# Editing a minibinder against N-acetylglucosamine-6-phosphate deacetylase

The target is N-acetylglucosamine-6-phosphate deacetylase from Micrococcaceae, or possibly one domain of it.

Target sequence: MPSPASSEPGPVPRPSAPGRLVTPGLVDQHCHGHDGTDFATAPPEAVRTALGRLVGRGVTRVVASVPTMPAPEMLAAVHRLTPLVRSGDLAGIHLEGPFLSPARCGAHPPADVLVPGTASSQALVRALLEAGAQGGADPGPGGGNAITAVTYAPELEGAAGLEATLLAAGVCPSPGHTDATAGQFGEALDRLAGAPGPPSVTHLFNAMAGFHHRRPGPVPGALRAAAEGRLRLELIADGRHVDPAVVRDVIALVPGAVCVVSDASAATGAAPGRHRLGCMDLDSSPDTGPTLAASDTLASGAVSLDQALGLLLDWDVARDAAVRAVTATPARGLPPGRRDSGWVIWDAPGVPADVVPPAGHPLARGR

The starting binder has 77 residues: MSKKKKKKEIKDLMMDLTILFESGEFRDEDLMERIRKFLKSEPSEEEIKELFEEIKSFIPKNLPGSEVLLEFIDEFM

Folding the sequences together gives this model.
């Protein structure tokens, strides 16, 4: 099932919550693009321009998400994006795959999905990590591996070896797009115990087994691990991917563990019509938001993270919990030198009055 | 505006500042503890003014945009 039944179909929600506030700059750990620009495939200067527009919206730290694509294309994307991490334009790179469950690909092309345990997959991981390491030994705001997280299905052959390889490189394994049973997911969380951040699950609920009381899937174990401080939980708060009441309730239950993400794409905030997500075509309109061009599958988030903050407040999420979910909690998943996000004064959620980027961001010199 | 509504807006601001200070380079545990106590109390107008002045003197001079933040805080006075 491509989306939560309660959130489809319907218009893209727009926040209306009034009220001035001051926050840290918003931290989006899962964003594929915005307003016509696809981070994985666009030239670096176009990516920088799109990131500048997001800074203007108060989203001052972005981890660029690369969807599952053919291996050479994913490697090329890391090479193009790594300099933007070194310059401070990006907080990091997130690889969403290619080690996804074939049963839970969502919008990602099944033909490009790989199994972690093969020799060629292990070589690919080393090449990706090597590309992300370029320029990372020098002191500065972008030091360390440019890749911050890799989404993978922990039930796949070789997943434990992948986890160990990522952790040795300082990269967060992020379970998601997974057909894992509760037992398989629990074993993965046990292997990840003690990992810094802690790790996050990629968009909880989406592209995984739904909770059933006799076949629980990943959700209850993820919630328990979050309550114990062992896991952070990504949630897409666009009113379409997850019912607003579920978002509110999860944040209320585990307020220190939730990372609200945009999961936005080139189609998000763009004129209606055709847009790119990696090697895929999306269609969007005000009525449907971004979907795969060939189907009604939800393909990306409908709102940017500033709009998601407004929606959380419209949904009566407690003020401090809503703000932490888009700032402090996702920042903990970043390397220490990349956690500062500056601050934003808002006339209302989604309506910035002044944005002060973090000192290491290129736009801080122009403020 | 009622005293209750104004105090709520001030408590919202202090909550916002707590999150901001926790996420930035602000490392004054005594001030942070005082703000936390403020959030759990019913302070007088004089106590509110004293906390505002302490916060305004604390905001780091090297923090980009600190002047704008100070002006925003003053609007709650």
């Amino acid at each position: 099932m491509p989306s939560p039944a309660s959130s489809e179909p319907g218009p893209v929600p727009r926040p209306s919550a009034p009220g001035r506030l001051v926050t840290p700059g918003l931290v989006d750990q899962h964003c594929h693009g915005h307003d016509g620009t696809d981070f994985a495939t666009a030239p670096p200067e176009a990516v920088r321009t799109a990131l500048g527009r997001l800074v203007g919206r108060g989203v001052t730290r972005v981890v660029a998400s690369v969807p599952t694509m053919p291996a050479p294309e994913m490697l090329a994307a890391v090479h193009r994006l790594t300099p933007l991490v070194r310059s401070g334009d990006l907080a990091g790179i997130h690889l969403e795959g290619p080690f996804l469950s074939p049963a839970r690909c969502g919008a990602h092309p099944p033909a490009d999905v790989l199994v972690p345990g093969t020799a060629s997959s292990q070589a690919l991981v080393r090449a990706l990590l090597e590309a992300g390491a370029q320029g990372g030994a020098d002191p500065g705001p972008g030091g360390g591996n440019a890749i911050t997280a890799v989404t993978y299905a922990p039930e796949l052959e070789g997943a434990a070896g992948l986890e160990a390889t990522l952790l040795a490189a300082g990269v967060c394994p992020s379970p998601g797009h997974t057909d894992a049973t509760a037992g398989q997911f629990g074993e993965a969380l046990d292997r990840l115990a003690g990992a810094p951040g802690p790790p996050s699950v990629t968009h909880l609920f989406n592209a995984m087994a739904g909770f059933h009381h006799r076949r629980p899937g990943p959700v209850p174990g993820a919630l328990r691990a979050a309550a114990e401080g062992r896991l952070r939980l990504e949630l897409i708060a666009d009113g379409r991917h997850v019912d607003p009441a579920v978002v509110r309730d999860v944040i209320a239950l585990v307020p220190g563990a939730v990372c609200v993400v945009s999961d936005a794409s080139a189609a998000t905030g763009a004129a209606p019509g055709r847009h790119r997500l990696g090697c895929m075509d999306l269609d969007s309109s005000p009525d449907t938001g971004p979907t795969l061009a060939a189907s009604d599958t939800l393909a990306s988030g409908a709102v940017s993270l500033d709009q998601a903050l407004g929606l959380l407040l419209d949904w009566d999420v407690a003020r401090d919990a809503a703000v932490r979910a888009v700032t402090a909690t996702p920042a903990r998943g970043l390397p220490p030198g990349r956690r500062d996000s500056g601050w934003v004064i808002w006339d209302a959620p989604g309506v910035p009055a002044d944005v002060v980027p973090p000192a290491g961001h290129p736009l801080a010199r122009g403020r | 505006m009622s005293k209750k509504k104004k105090k709520k807006e001030i408590k919202d601001l202090m909550m916002d500042l707590t999150i901001l200070f926790e996420s930035g380079e602000f490392r004054d545990e005594d001030l942070m503890e005082r703000i936390r106590k403020f959030l759990k109390s019913e302070p007088s107008e004089e106590e509110i003014k004293e906390l505002f002045e302490e916060i305004k003197s604390f905001i780091p001079k090297n923090l980009p945009g600190s002047e704008v933040l100070l002006e925003f805080i003053d609007e709650f006075m």

The target's site combines a nonpolar patch, including Val22, Pro24, Trp343 and Ile345, with charged Arg20, Arg319, Asp320, Arg324 and Asp354. The binder meets it mainly through helices 1 and 4. All structures are computed, and the outcomes drawn from them are predictions, not measurements.

## Mutant 1: Leu17Phe/Leu20His/Leu63Trp/Leu69Gln

Binder Leu20 rests against target Pro24 and Trp343, and Leu69 against that same tryptophan, while Leu17 and Leu63 only graze the site. What follows from replacing all four leucines?

Prediction: The set is very harmful, and the starting design remains the running best. No reliable complex emerges, perhaps because polar histidine and glutamine suit the nonpolar patch poorly.

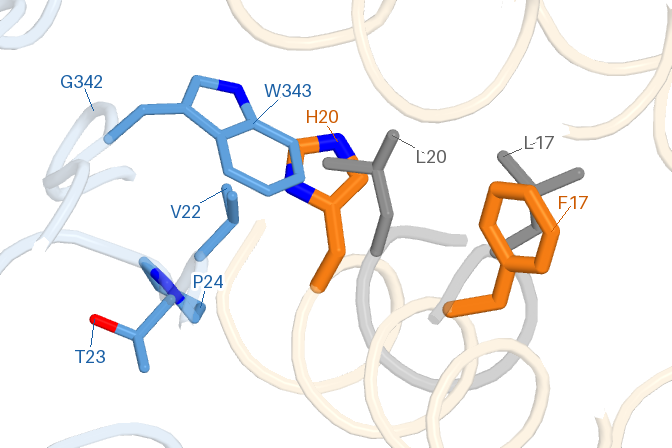
Leu20His and Leu17Phe, old side chains gray and new ones orange, with target Val22, Pro24 and Trp343 in blue. Throughout, dashed lines are the polar contacts of just the one model drawn; the text goes by what most predictions agree on, which may be fewer bonds.

## Mutant 2: Phe72Tyr

Phe72, on binder helix 4, touches target Arg20, Leu21, Val22 and Ile345. What does adding a hydroxyl do?

Prediction: The modelled interaction gets stronger, making this the running best. Tyrosine keeps target Arg20 and Val22, while binder Asp16 and Leu69 pick up target Leu21 and Ile345, respectively. A more polar ring may suit this border between charged and nonpolar surface.

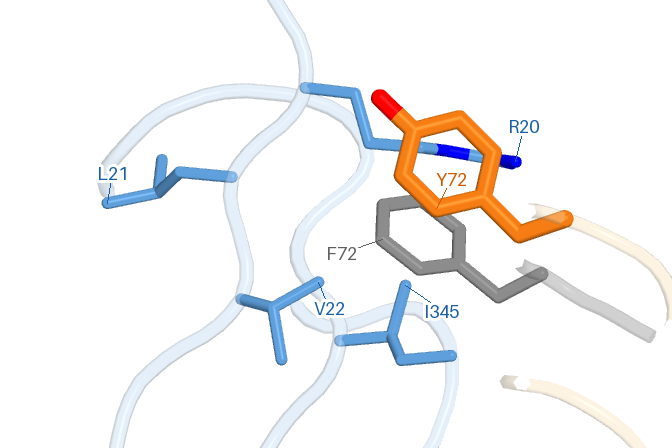
Phe72Tyr with target Arg20, Leu21, Val22 and Ile345.

## Mutant 3: Ile19Val/Val68Arg

Binder Ile19, on helix 1, sits among target Pro24, Asp320, Val323 and Arg324; binder Val68, on helix 4, meets target Ile345 and Asp354. How does trimming one and charging the other fare?

Prediction: This is a better predicted binder, and both edits carry forward. Val19 keeps the same neighbors, Arg68 forms a salt bridge with target Asp354, and binder Phe76 reaches target Arg20. The charge pair plausibly contributes, though neither edit is tested alone.

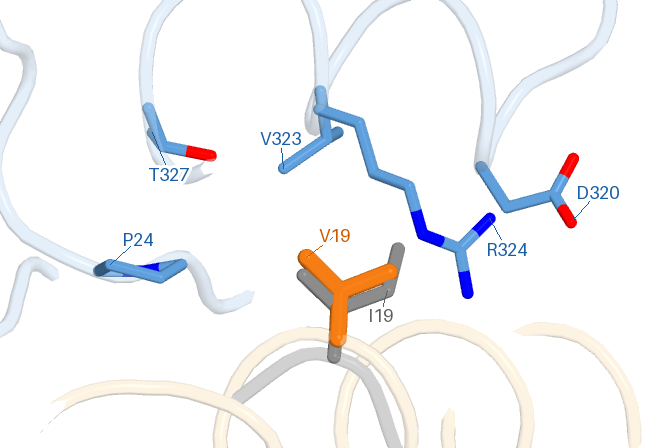
Ile19Val with target Pro24, Asp320, Val323 and Arg324.

## Mutant 4: Asp12Tyr/Leu20Met/Glu22Gln/Leu63Ala

On helix 1, binder Asp12 and Glu22 pair with target Arg319 and Arg324. Binder Leu20 lies against target Pro24 and Trp343, and loop residue Leu63 brushes that tryptophan. What happens when all four change?

Prediction: The modelled interaction gets far weaker, so the running best stands. The binder cannot be placed confidently; removing the acids that face target arginines is one likely cause.

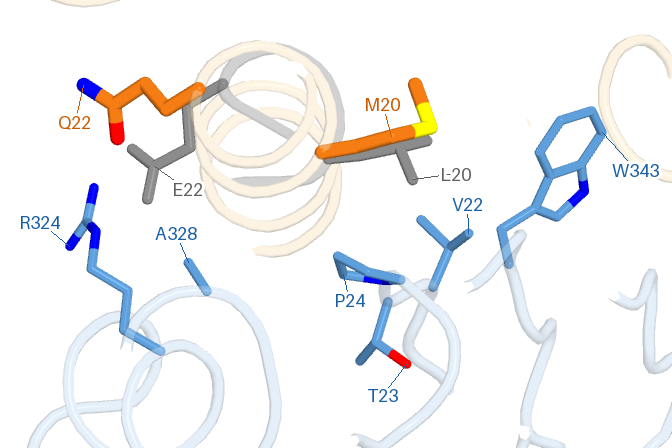
Glu22Gln and Leu20Met, laid onto the earlier design's pose, with target Pro24, Arg324 and Trp343.

## Mutant 5: Val19Ile/Glu42Asp/Gly65Asp/Arg68Ala

Binder Val19 reverts, and Arg68, the partner of target Asp354, shrinks. In the binder's loops, Glu42 has no lasting contact and Gly65 skims target Trp343 and Val356. What is the net effect?

Prediction: The combination is harmless but brings no clear gain, and is not kept. Ile19 has the same neighbors as valine. Ala68 loses the salt bridge, while Asp65 forms one with target Arg367, possibly compensating.

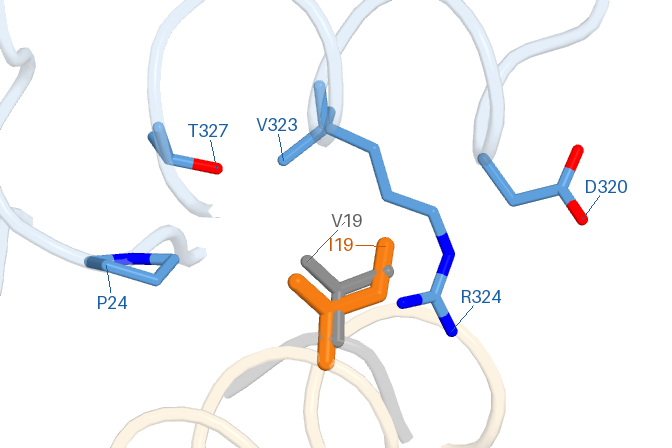
Val19Ile with target Pro24, Asp320, Val323 and Arg324.

## Mutant 6: Lys3Glu/Leu17Ile/Thr18Lys/Leu63Met

On binder helix 1, Lys3 has no steady partner, while Leu17 and Thr18 graze target Val22 and Arg324. Binder Leu63 just reaches target Trp343. Do these peripheral edits matter?

Prediction: Together they are helpful, giving a new running best. Met63 settles against target Trp343, which also hydrogen-bonds to the backbone of binder Pro64. Flexible methionine may fit the ring better, outweighing repulsion between Lys18 and target Arg324, but no edit is isolated.

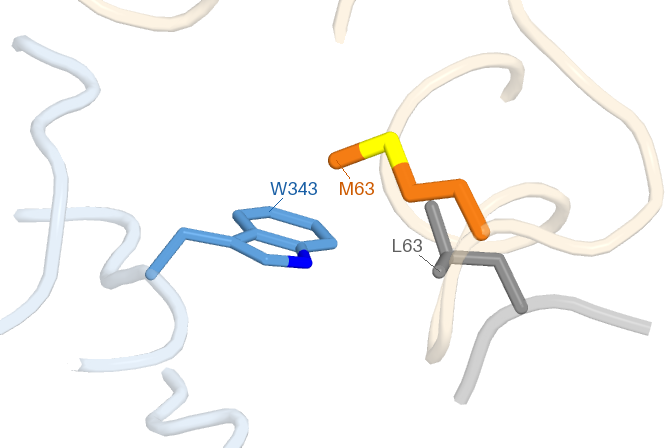
Leu63Met with target Trp343.

## Mutant 7: Met14Ile/Arg68Ala

Binder Arg68 now lies along target Trp343 and Ile345 while pairing with Asp354. Met14, on binder helix 1, makes no stable target contact. How does alanine at 68 fare in this company?

Prediction: The mutant is a far poorer predicted binder and is dropped. The binder shifts, and Ala68 scarcely reaches the target. Losing the salt bridge with no replacement may explain this, though Ile14 could also disturb the fold.

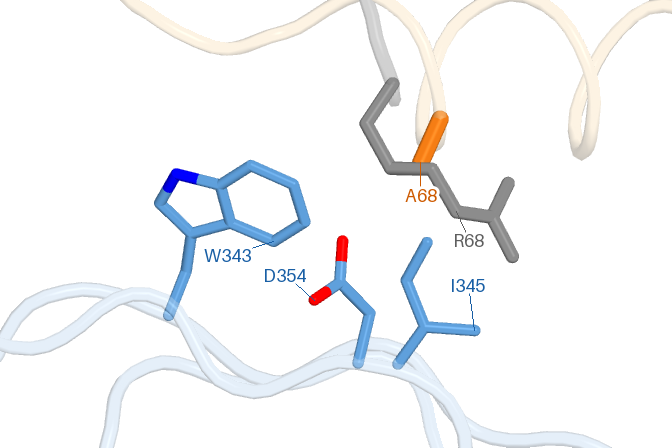
Arg68Ala with target Trp343, Ile345 and Asp354.

## Mutant 8: Arg68Gln/Phe76Tyr

On binder helix 4, Arg68 pairs with target Asp354 and Phe76 leans on target Arg20. What do glutamine and tyrosine offer instead?

Prediction: The pair is very harmful and is discarded. Gln68 touches only target Asp354, without a salt bridge, and Tyr76 loses steady contact. Either loss could be responsible.

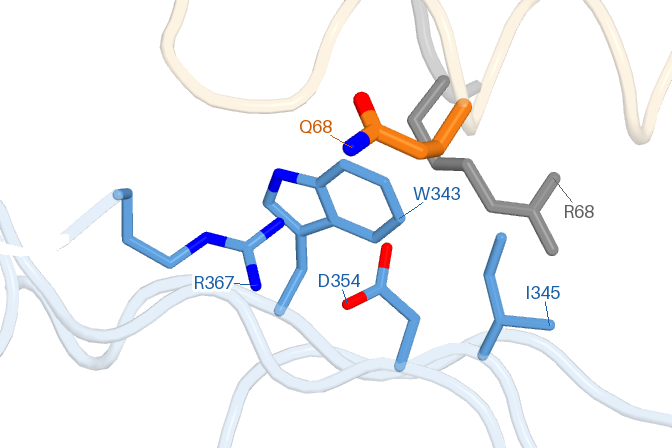
Arg68Gln with target Trp343, Ile345 and Asp354.

## Mutant 9: Gly24Ala/Phe76Tyr

Gly24, in a binder loop, has no regular target contact. What if it changes together with Phe76, the neighbor of target Arg20?

Prediction: Modelled binding stays about level, and the running best is unchanged. Tyr76 only brushes the arginine, so that contact seems dispensable. This points to Arg68Gln as the main problem in mutant 8.

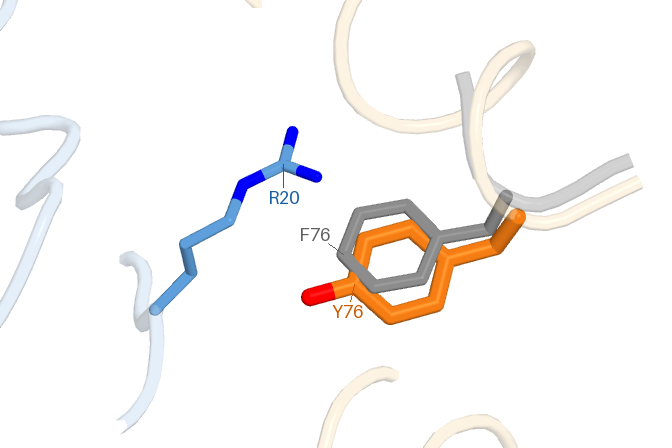
Phe76Tyr with target Arg20.

## Mutant 10: Gly24Ala

What does replacing this noncontacting loop glycine do alone?

Prediction: The edit is harmless, though not adopted. Ala24 stays clear of the target. As in mutant 9, target Trp343 loses binder Leu20, Pro64 and Leu69 but gains binder Ser66, suggesting some freedom around this ring.

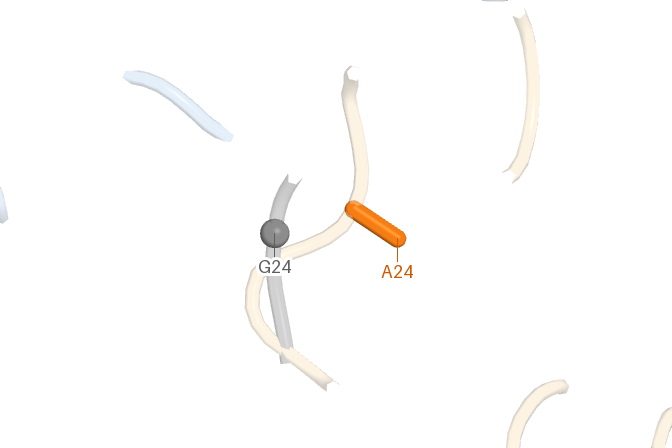
Gly24Ala, with no target residue near enough to draw.

## Mutant 11: Met15Thr/Ser23Phe/Arg68Val/Phe76Tyr

Binder Met15, on helix 1, touches target Arg319 and Asp320, and binder loop residue Ser23 grazes target Ala328. Binder Arg68 and Phe76 meet target Asp354 and Arg20. How does replacing these four play out?

Prediction: The modelled interaction becomes much weaker, and nothing carries forward. Phe23 gains contacts including target Pro24 and Ala328, but Val68 retains only target Ile345. The added packing apparently cannot offset the losses, probably including the salt bridge.

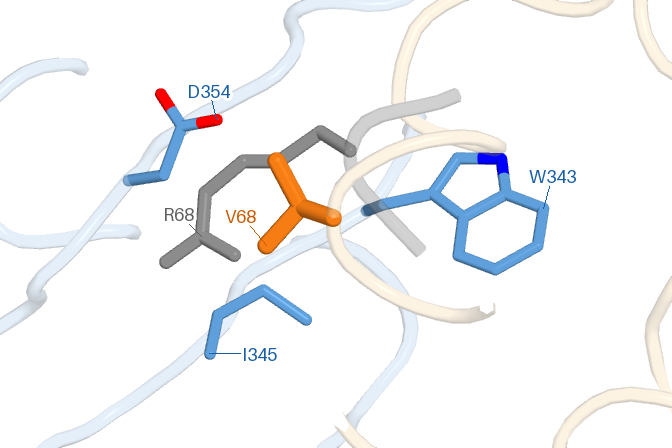
Arg68Val with target Trp343, Ile345 and Asp354.

## Mutant 12: Gly65Asp/Glu71Lys

Binder Gly65 skims target Trp343 and Val356, while Glu71, on binder helix 4, lacks a steady target partner. What comes of adding one charge and reversing another?

Prediction: A much poorer predicted binder results, leaving the running best in place. Asp65 forms a salt bridge with target Arg365. Some contacts with target Trp343 vanish, but they also did in mutant 10, so the contacts do not explain this outcome.

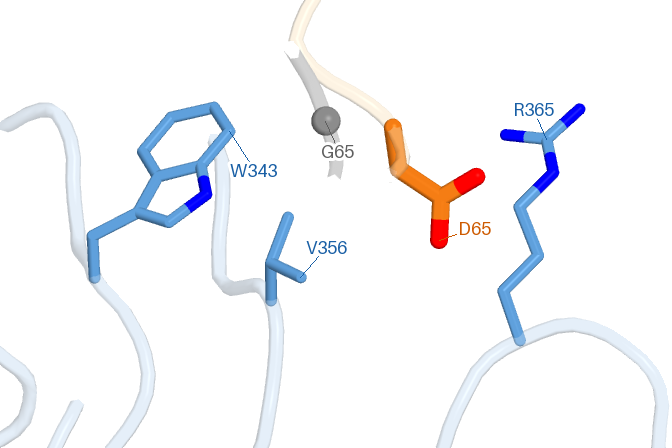
Gly65Asp with target Trp343, Val356 and Arg365.

## Mutant 13: Asp16Ala/Leu20Glu/Gly65Tyr/Glu75Asp

Binder Asp16 hydrogen-bonds to the backbone of target Val22 and pairs with target Arg319. Binder Leu20 covers target Pro24 and Trp343, binder Gly65 grazes that tryptophan, and binder Glu75 pairs with target Arg20. What do these replacements bring?

Prediction: They are very harmful and are set aside. No dependable bound arrangement appears, plausibly because alanine removes polar anchoring and glutamate puts charge against nonpolar surface.

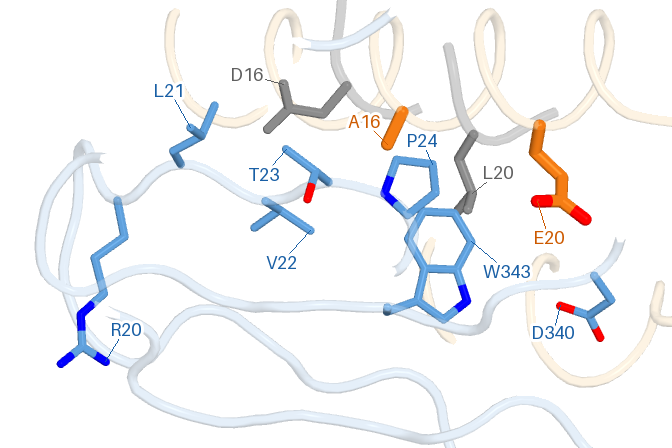
Asp16Ala and Leu20Glu with target Leu21, Val22, Pro24 and Trp343.

## What the predictions favor

Mutant 6 is the overall best and a far better predicted binder than the start, carrying Lys3Glu/Leu17Ile/Thr18Lys/Ile19Val/Leu63Met/Val68Arg/Phe72Tyr.

Final sequence: MSEKKKKKEIKDLMMDIKVLFESGEFRDEDLMERIRKFLKSEPSEEEIKELFEEIKSFIPKNMPGSERLLEYIDEFM

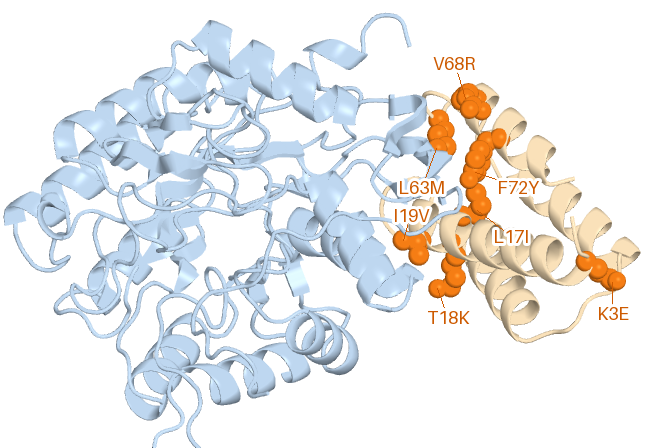
The final complex, target pale blue and binder pale orange, with side chains that differ from the start as orange spheres.

The predictions favor acids at binder positions 12, 16, 22 and 75, facing target Arg319, Arg324 and Arg20, and arginine at 68, facing target Asp354. Nonpolar side chains suit binder position 19, beside target Val323, and positions 20, 63 and 69, around target Trp343. Tyrosine at 72 is the only improvement traced to a single edit.

They disfavor stripping the interface acids from helix 1, putting polar residues at binder position 20, or removing binder Arg68 without a compensating charge pair, although each warning rests on mutants with several edits.